Side-chain replacements in a minibinder against a tetratricopeptide repeat protein

The target was a tetratricopeptide repeat protein from Cytophagales. Its binding site ran across several helices and adjoining loops, mixing nonpolar, polar and charged residues.

Target sequence: MSTLDDLFARLREASTPTEIEALQDGIWQIWLMTGHPLLDKYLESGMRAMAAGDYTLAIREFSFLIDASPDYAEGWNKRATAHYLRGEYRASLDDARQTLRLEPRHFGALSGRATMLLHLGDVAGSLRALQRLEHLCPNWPGLQTRLRDLRDQLDEPGL

Starting minibinder, 63 residues in a three-helix fold: MLTLEDLEELAKEQFDFAYNIMRDFKVLIRAMEADPDSSPEEIESIAEPMIKILQKVIEDESS

Predicted structure:
Amino acid sequence: MSTLDDLFARLREASTPTEIEALQDGIWQIWLMTGHPLLDKYLESGMRAMAAGDYTLAIREFSFLIDASPDYAEGWNKRATAHYLRGEYRASLDDARQTLRLEPRHFGALSGRATMLLHLGDVAGSLRALQRLEHLCPNWPGLQTRLRDLRDQLDEPGL
Amino acid sequence: MLTLEDLEELAKEQFDFAYNIMRDFKVLIRAMEADPDSSPEEIESIAEPMIKILQKVIEDESS
């Protein structure tokens, strides 16, 4: 069993918020590894731009990262986040889809997908994305409440 | 001074895009804290805009 597989197996069984956060941190650190200083540079510059609210620059830098390493799932995930912050929900979904093609257990991309689908009015799709999260981390704080809320929205008249 | 703990507290029950953004900002803060050329003042100057962005996302998504 790989280190990543072991962390996900533990995440599935985790029962407290502190345990969940520590496991998610460990997984995220593995996902962030680029293996190359040039890729590290694009990643950092894009993240600094995003933190400064310059989402256009962030998207450009993350696009360089993706072009240089299209199999690096986190590059696509970062650009999805920047697109969301710029209000570009469809573009964000497209990048989240690429993230999930490369890393099907990417709980950040699943969370982002659920948010973007809800913005676009696809409540059923949002629910399905959160159900995939539930399979990975059933005790994630707040998740069961959000699942219930989405199910309630699907059952209300006028949907 | 704003810290990783402040970001985590703000987003502690979030699992939507606020969660993604919190994770990304934690990565940046950790990288700056590990950089011997970064000062606490510089870290805080970057962290303040991050907190405002996160607060706005939580507000926008909370309904």

All structures and changes in binding were predicted by computation, and none was confirmed by measurement. Each mutant was made from the best design at that point, called the parent sequence, and its replacements were retained only where stated.

1. Arg23His replaced an arginine in binder helix 2 that formed a salt bridge with target Asp25, hydrogen-bonded to Gln24 and lay against Trp28. The mutant was predicted to outperform the parent sequence and took its place. His23 kept the Trp28 contact and hydrogen-bonded to Asp25, while binder Ile53 gained contacts with target Tyr55 and Leu85. The compact ring may have let the binder settle more favorably.

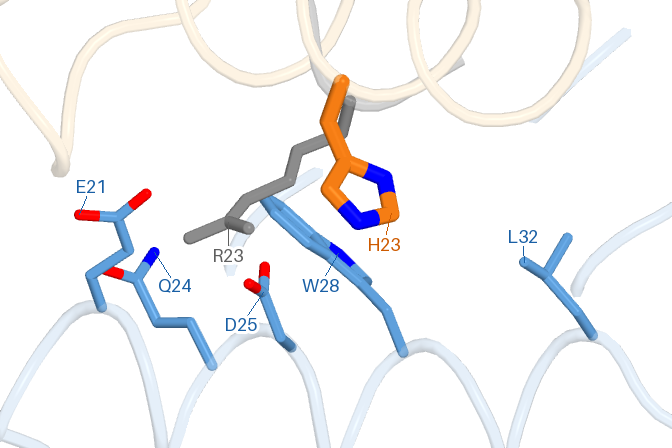
Arg23His, with the old side chain in gray, the new one in orange, and target residues including Gln24, Asp25 and Trp28 in blue. These views use one predicted model apiece and draw its polar contacts as dashes; some don't hold up in repeat predictions, and the text doesn't count them.

2. Phe15Leu altered the binder loop before helix 2, where phenylalanine rested against target Trp140, Pro141, Gly142, Leu143 and Arg146. Of the two designs, the better predicted binder was the parent sequence. Leu15 gained a backbone hydrogen bond to target Ser111 but lost Pro141 and Arg146, suggesting that its shape suited this patch less well.

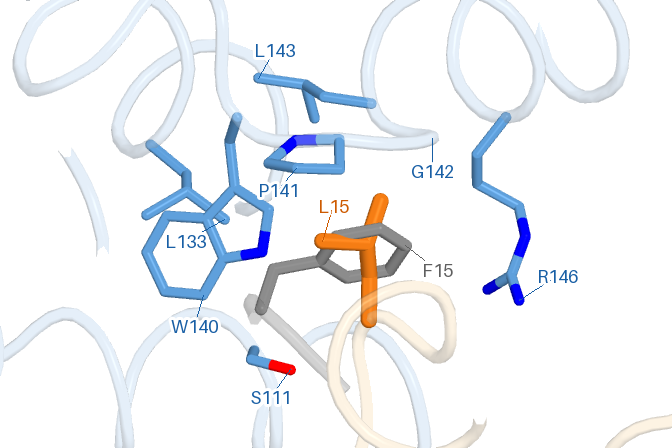
Phe15Leu near target Ser111, Trp140, Leu143 and Arg146, with the old binder laid onto the new pose.

3. Asn20Gln lengthened a helix 2 amide that touched target Gly108. Binding was expected to be on par with that of the parent sequence. Gln20 reached target Trp28 and hydrogen-bonded to Asn77 and the Gly108 backbone. The cost of ordering and desolvating a longer side chain may have offset these gains.

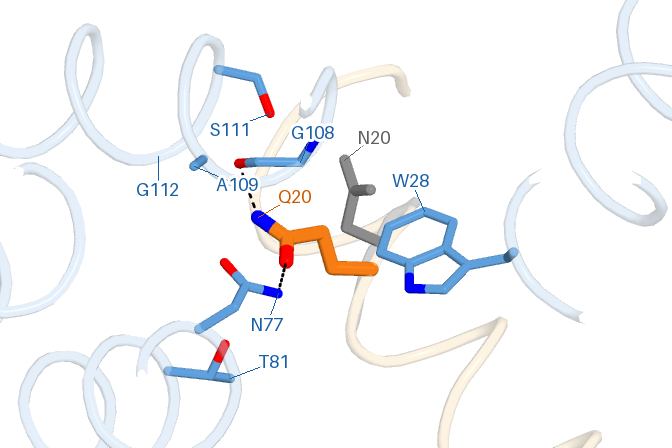
Asn20Gln among target Trp28, Asn77 and Gly108.

4. Glu13Lys/Lys26Ile changed a helix 1 glutamate that grazed target Pro141 and Gly142, and a helix 2 lysine paired with target Glu21. Computed binding came out weaker than for the parent sequence. Neither new residue held a steady contact with the target. Loss of the salt bridge was a plausible cause, although the charge reversal could also have contributed.

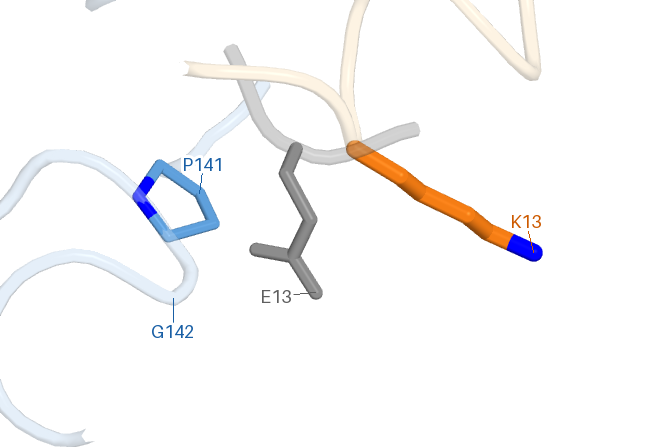
Glu13Lys beside target Pro141 and Gly142.

5. Phe15Val/Phe17Tyr replaced the loop phenylalanine on the target's Trp140 patch and a helix 2 phenylalanine lying against target Tyr84, Ser111, Gly112, Thr115 and Met116. The mutant was predicted to underperform the parent sequence by a wide margin. Tyr17 kept the same neighbors, but Val15 only brushed Pro141 and Gly142. The binder shifted, and its Val27 and Ile53 lost contacts far from the loop. Poor seating of the β-branched valine was a possible cause, though this mutant could not separate the replacements.

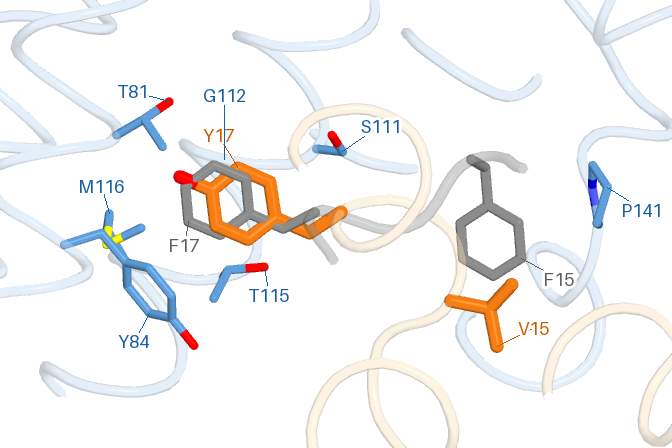
Phe15Val/Phe17Tyr with target Tyr84, Thr115, Met116 and Pro141.

6. Glu61His replaced a helix 3 glutamate hydrogen-bonded to target Thr115. The better binder, as modelled, was the parent sequence. His61 bonded to target Tyr84 instead, and binder Asp60 lost its own bond to that tyrosine. The histidine thus appeared to compete with a neighbor while giving up Thr115.

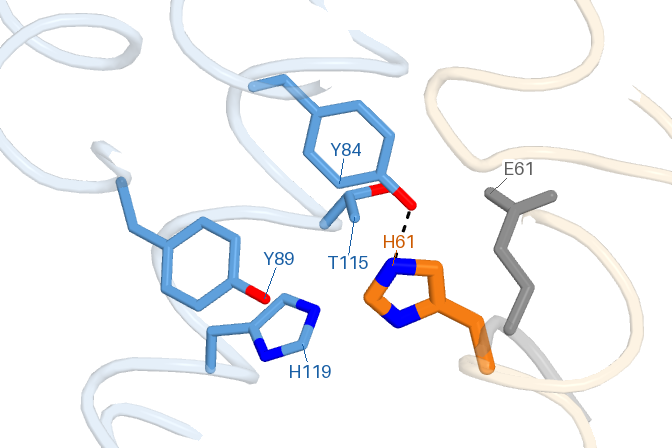
Glu61His near target Tyr84, Thr115 and His119.

7. Phe15Ile/Asp16Glu/Ile53Met/Asp60Pro altered both the loop and helix 3. Binder Phe15 had covered the target's Trp140 patch, and Asp16 had paired with target Arg146. Binder Ile53 had touched target Ala51, Tyr55 and Leu85, and Asp60 had hydrogen-bonded to target Tyr84 and His119. Far weaker binding was expected than for the parent sequence. The mutant could not be placed reliably on the target, so contacts offered no explanation. A β-branched loop residue and a proline within a helix were both possible liabilities.

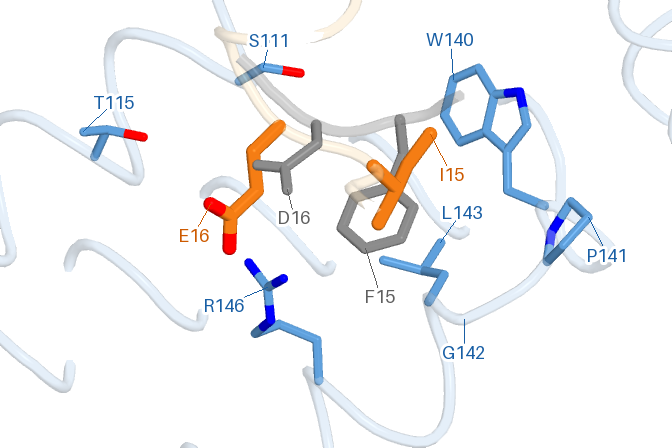
Phe15Ile/Asp16Glu near target Trp140, Leu143 and Arg146, with the mutant laid onto the earlier design's pose.

8. Phe17Tyr, now alone, added a hydroxyl to the ring lying against target Tyr84, Gly112, Thr115 and Met116. Predicted binding came out about equal to that of the parent sequence. Tyr17 kept that packing and hydrogen-bonded to target Thr81, while binder Asp60 lost its hydrogen bonds and Glu61 changed partner. The tolerance of either ring pointed to valine as the likelier source of the loss in mutant 5.

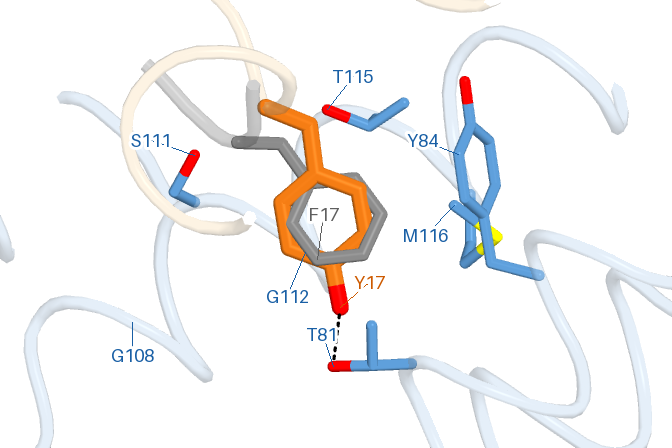
Phe17Tyr among target Thr81, Tyr84, Thr115 and Met116.

9. Pro49Trp replaced a helix 3 proline in light contact with target Ala51 and Ala52. In the prediction, the mutant fell far short of the parent sequence. Trp49 lay against target Ala52 and Gly53, while binder Glu61 lost its bond to target Thr115. These changes did not explain so large a loss, though the bulky indole may have been hard to accommodate so near the target backbone.

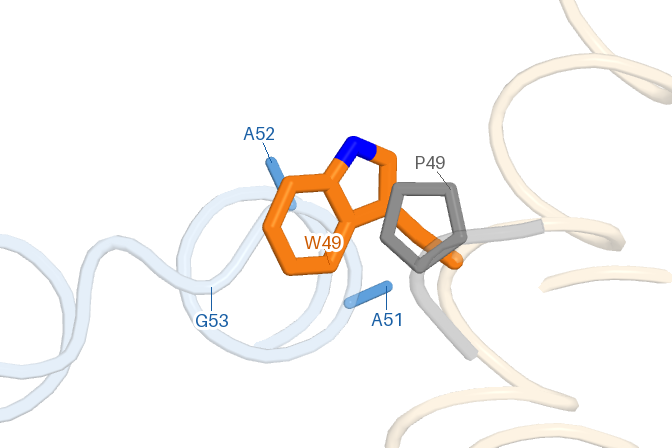
Pro49Trp beside target Ala51, Ala52 and Gly53.

10. Leu28Val shortened a helix 2 side chain resting on target Met47 and Arg48. Of the two designs, the better predicted binder was the mutant, which became the parent sequence. Val28 kept both contacts and added target Ala51. Binder Asp24 also reached Met47, and binder Ile46 reached target Ala51 and Ala52. The smaller side chain probably allowed a closer approach to this target helix.

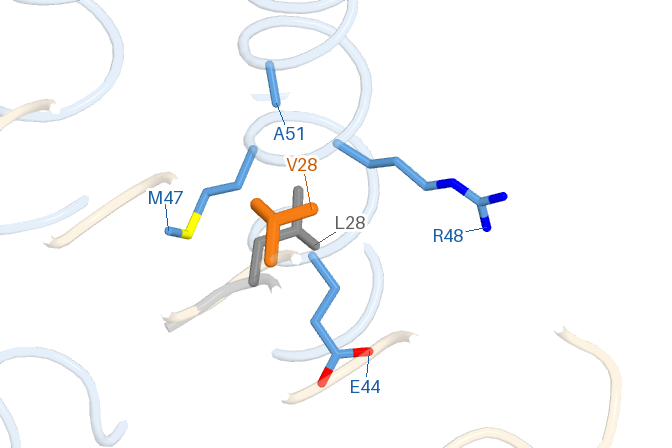
Leu28Val against target Met47, Arg48 and Ala51.

11. Asp16Gly removed the loop carboxylate that formed a salt bridge with target Arg146. The mutant was expected to bind about as well as the parent sequence. Gly16 made only glancing contact with target Ser111, Gly112 and Thr115. Either the salt bridge was worth little, or greater backbone freedom made up for it.

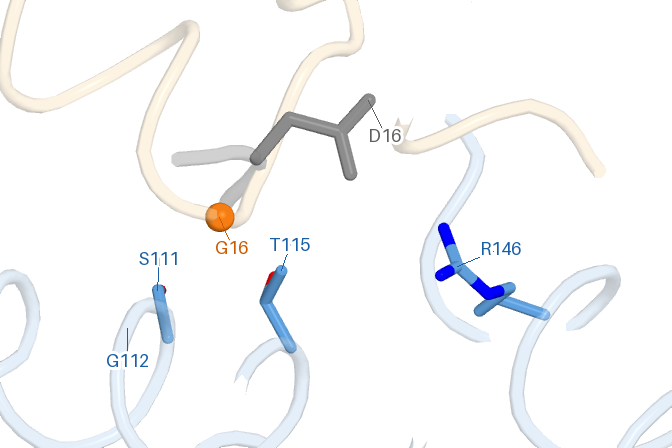
Asp16Gly near target Ser111, Gly112, Thr115 and Arg146.

12. Leu2Lys/Asp16Gly/Asn20Gln/Ser38Val joined two earlier replacements with two at loop positions lacking steady target contact. Binder Asp16 had paired with target Arg146, and Asn20 had touched target Gly108 and hydrogen-bonded to Ser111. Computed binding came out stronger than for the parent sequence, and all four were retained. Gly16 formed a main-chain hydrogen bond with the Ser111 backbone, and Gln20 again engaged target Trp28, Asn77 and Gly108. Lys2 stayed free, and Val38 grazed target Arg48. The glycine and glutamine, each neutral when tried alone, may have cooperated, but no single replacement could be credited.

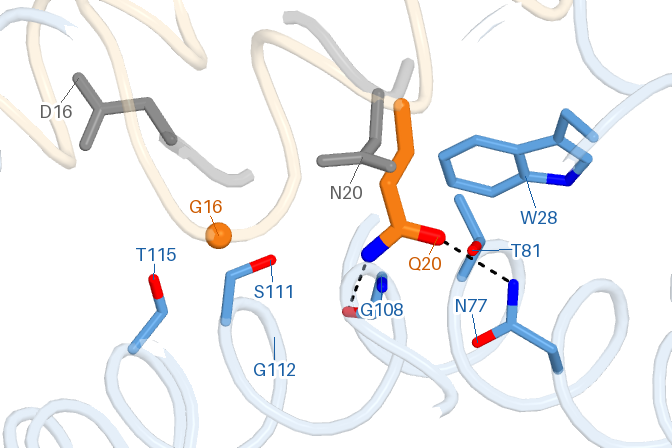
Asp16Gly/Asn20Gln with target Trp28, Asn77, Gly108 and Ser111.

13. Phe15Arg/Asp24Trp replaced the ring on the target's Trp140 patch and a helix 2 aspartate that touched target Met47 and formed a salt bridge with Lys78. The mutant was predicted to perform far below the parent sequence. Arg15 only skimmed target Arg146, a like charge. Trp24 spread over target Trp28, Met50, Asn77, Lys78 and Thr81 but could form no ion pair. Loss of the loop packing, the salt bridge or both probably outweighed this new surface.

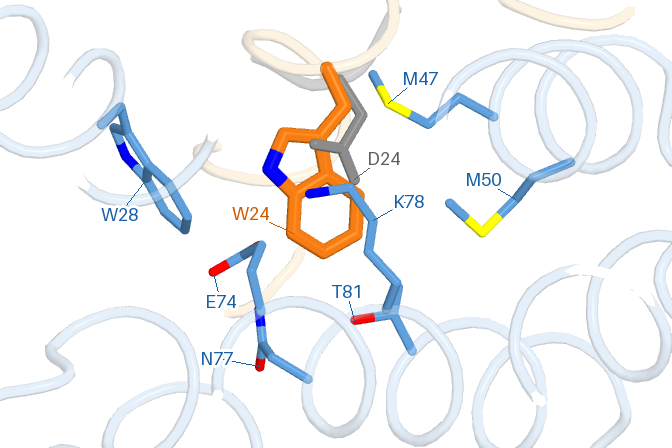
Asp24Trp among target Trp28, Met50, Asn77, Lys78 and Thr81.

14. Ile29Leu exchanged isomers at a helix 2 position with no lasting target contact. Neither the mutant nor the parent sequence emerged as the better predicted binder. Leu29 also stayed out of the interface, which probably explained the lack of effect.

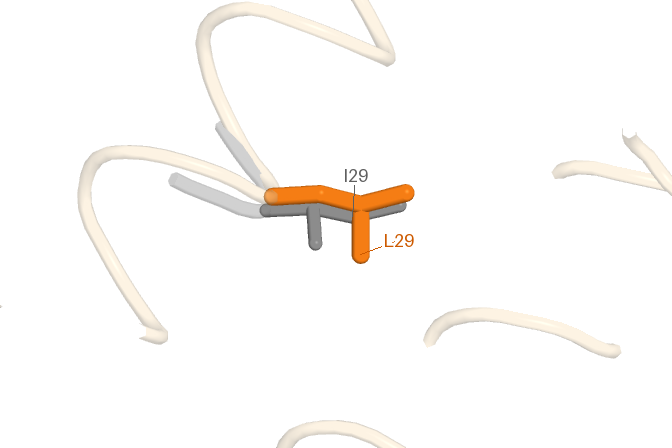
Ile29Leu, with no target residue close enough to be drawn.

15. Val38Tyr/Ile46Asp changed a loop valine that grazed target Arg48 and a helix 3 isoleucine resting on target Ala51. Binding was expected to match that of the parent sequence. Tyr38 remained marginal, Asp46 made no steady contact, and binder Met32 and Ile53 lost some packing. Both replaced positions appeared peripheral.

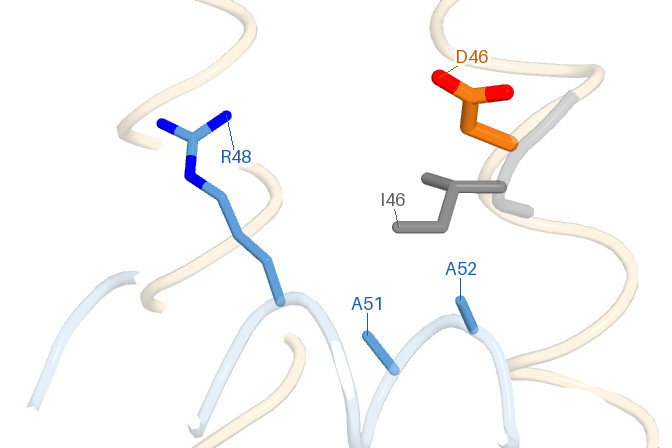
Ile46Asp near target Arg48, Ala51 and Ala52.

16. Phe15Ala/Glu61Asp removed the ring lying on target Trp140, Gly142, Leu143 and Arg146 and shortened the glutamate bonded to target Thr115 and, through its backbone, Arg146. Modelled binding came out about equal to that of the parent sequence. Ala15 still touched Trp140 and Leu143 and made a backbone-to-backbone hydrogen bond with target Pro141, whereas Asp61 kept only faint contacts. An aromatic ring at binder position 15 seemed dispensable here, perhaps because the loop, now containing Gly16, could reseat itself.

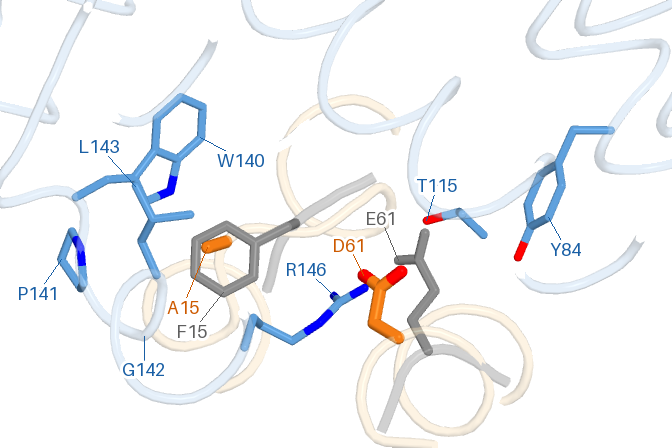
Phe15Ala/Glu61Asp with target Thr115, Trp140, Pro141 and Leu143.

17. Ile21Val trimmed a helix 2 side chain in contact with target Thr81 and Leu85. The mutant was predicted to perform like the parent sequence. Val21 scarcely reached either residue, while binder Phe15 gained target Leu130. The lost packing was apparently minor or compensated.

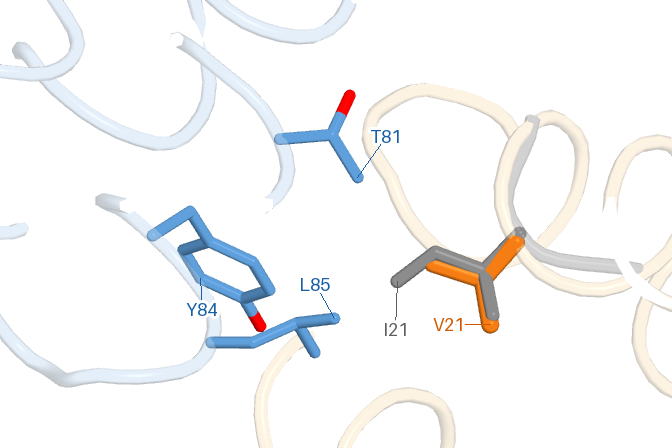
Ile21Val beside target Thr81, Tyr84 and Leu85.

18. Phe15Pro/Tyr19Pro replaced the loop phenylalanine on the target's Trp140 patch and a tyrosine early in helix 2 that hydrogen-bonded to target Gln24 and touched Trp28 and Trp140. The mutant was a better predicted binder than the parent sequence, and both prolines were retained. Pro15 kept the phenylalanine's contacts and added target Leu130, while Pro19 had no steady partner. Proline restricts the backbone and is tolerated in the first turn of a helix, so the pair may have preorganized this segment. Their separate contributions were unresolved.

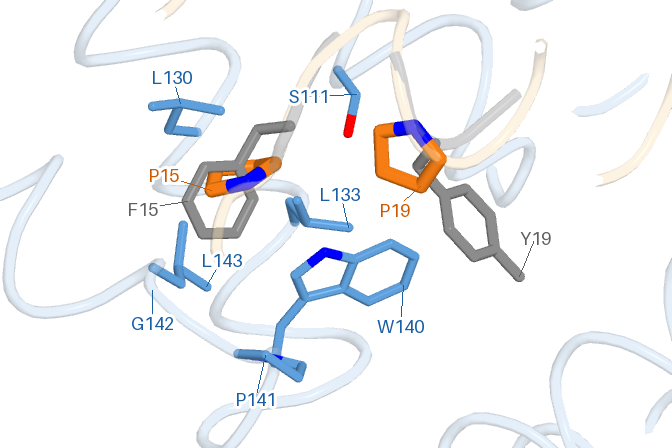
Phe15Pro/Tyr19Pro with target Leu130, Trp140, Gly142 and Leu143.

This last mutant was the best design overall and was predicted to bind far better than the starting minibinder. It carried Leu2Lys/Phe15Pro/Asp16Gly/Tyr19Pro/Asn20Gln/Arg23His/Leu28Val/Ser38Val.

Final sequence: MKTLEDLEELAKEQPGFAPQIMHDFKVVIRAMEADPDVSPEEIESIAEPMIKILQKVIEDESS

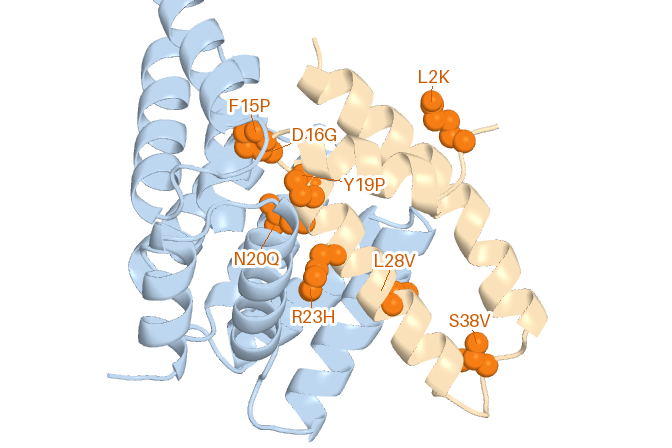
The final complex, with the target in pale blue, the binder in pale orange and side chains that differ from the start as orange spheres.

The predictions favored a binder whose second helix carried much of the interface. They supported phenylalanine or tyrosine at position 17 against target Tyr84, Thr115 and Met116, a compact histidine at 23 on target Trp28, and a small nonpolar valine at 28 against target Met47, Arg48 and Ala51. The favored design also kept an acid at 24 for target Lys78, a base at 26 for target Glu21, and acids at 60 and 61 for hydrogen bonds to target Tyr84, His119 and Thr115.

At the target's Trp140 patch, the predictions favored a well-seated nonpolar residue at binder position 15, with shape apparently counting for more than size. The best arrangement combined Pro15 and Pro19 with Gly16 and a Gln20 that reached target Asn77, although these improved predicted binding only in combinations. The predictions disfavored leucine at 15, tryptophan at 49 and histidine at 61. Less certainly, because other replacements accompanied them, they argued against valine, isoleucine or arginine at 15 and against giving up the salt bridges at 24 and 26.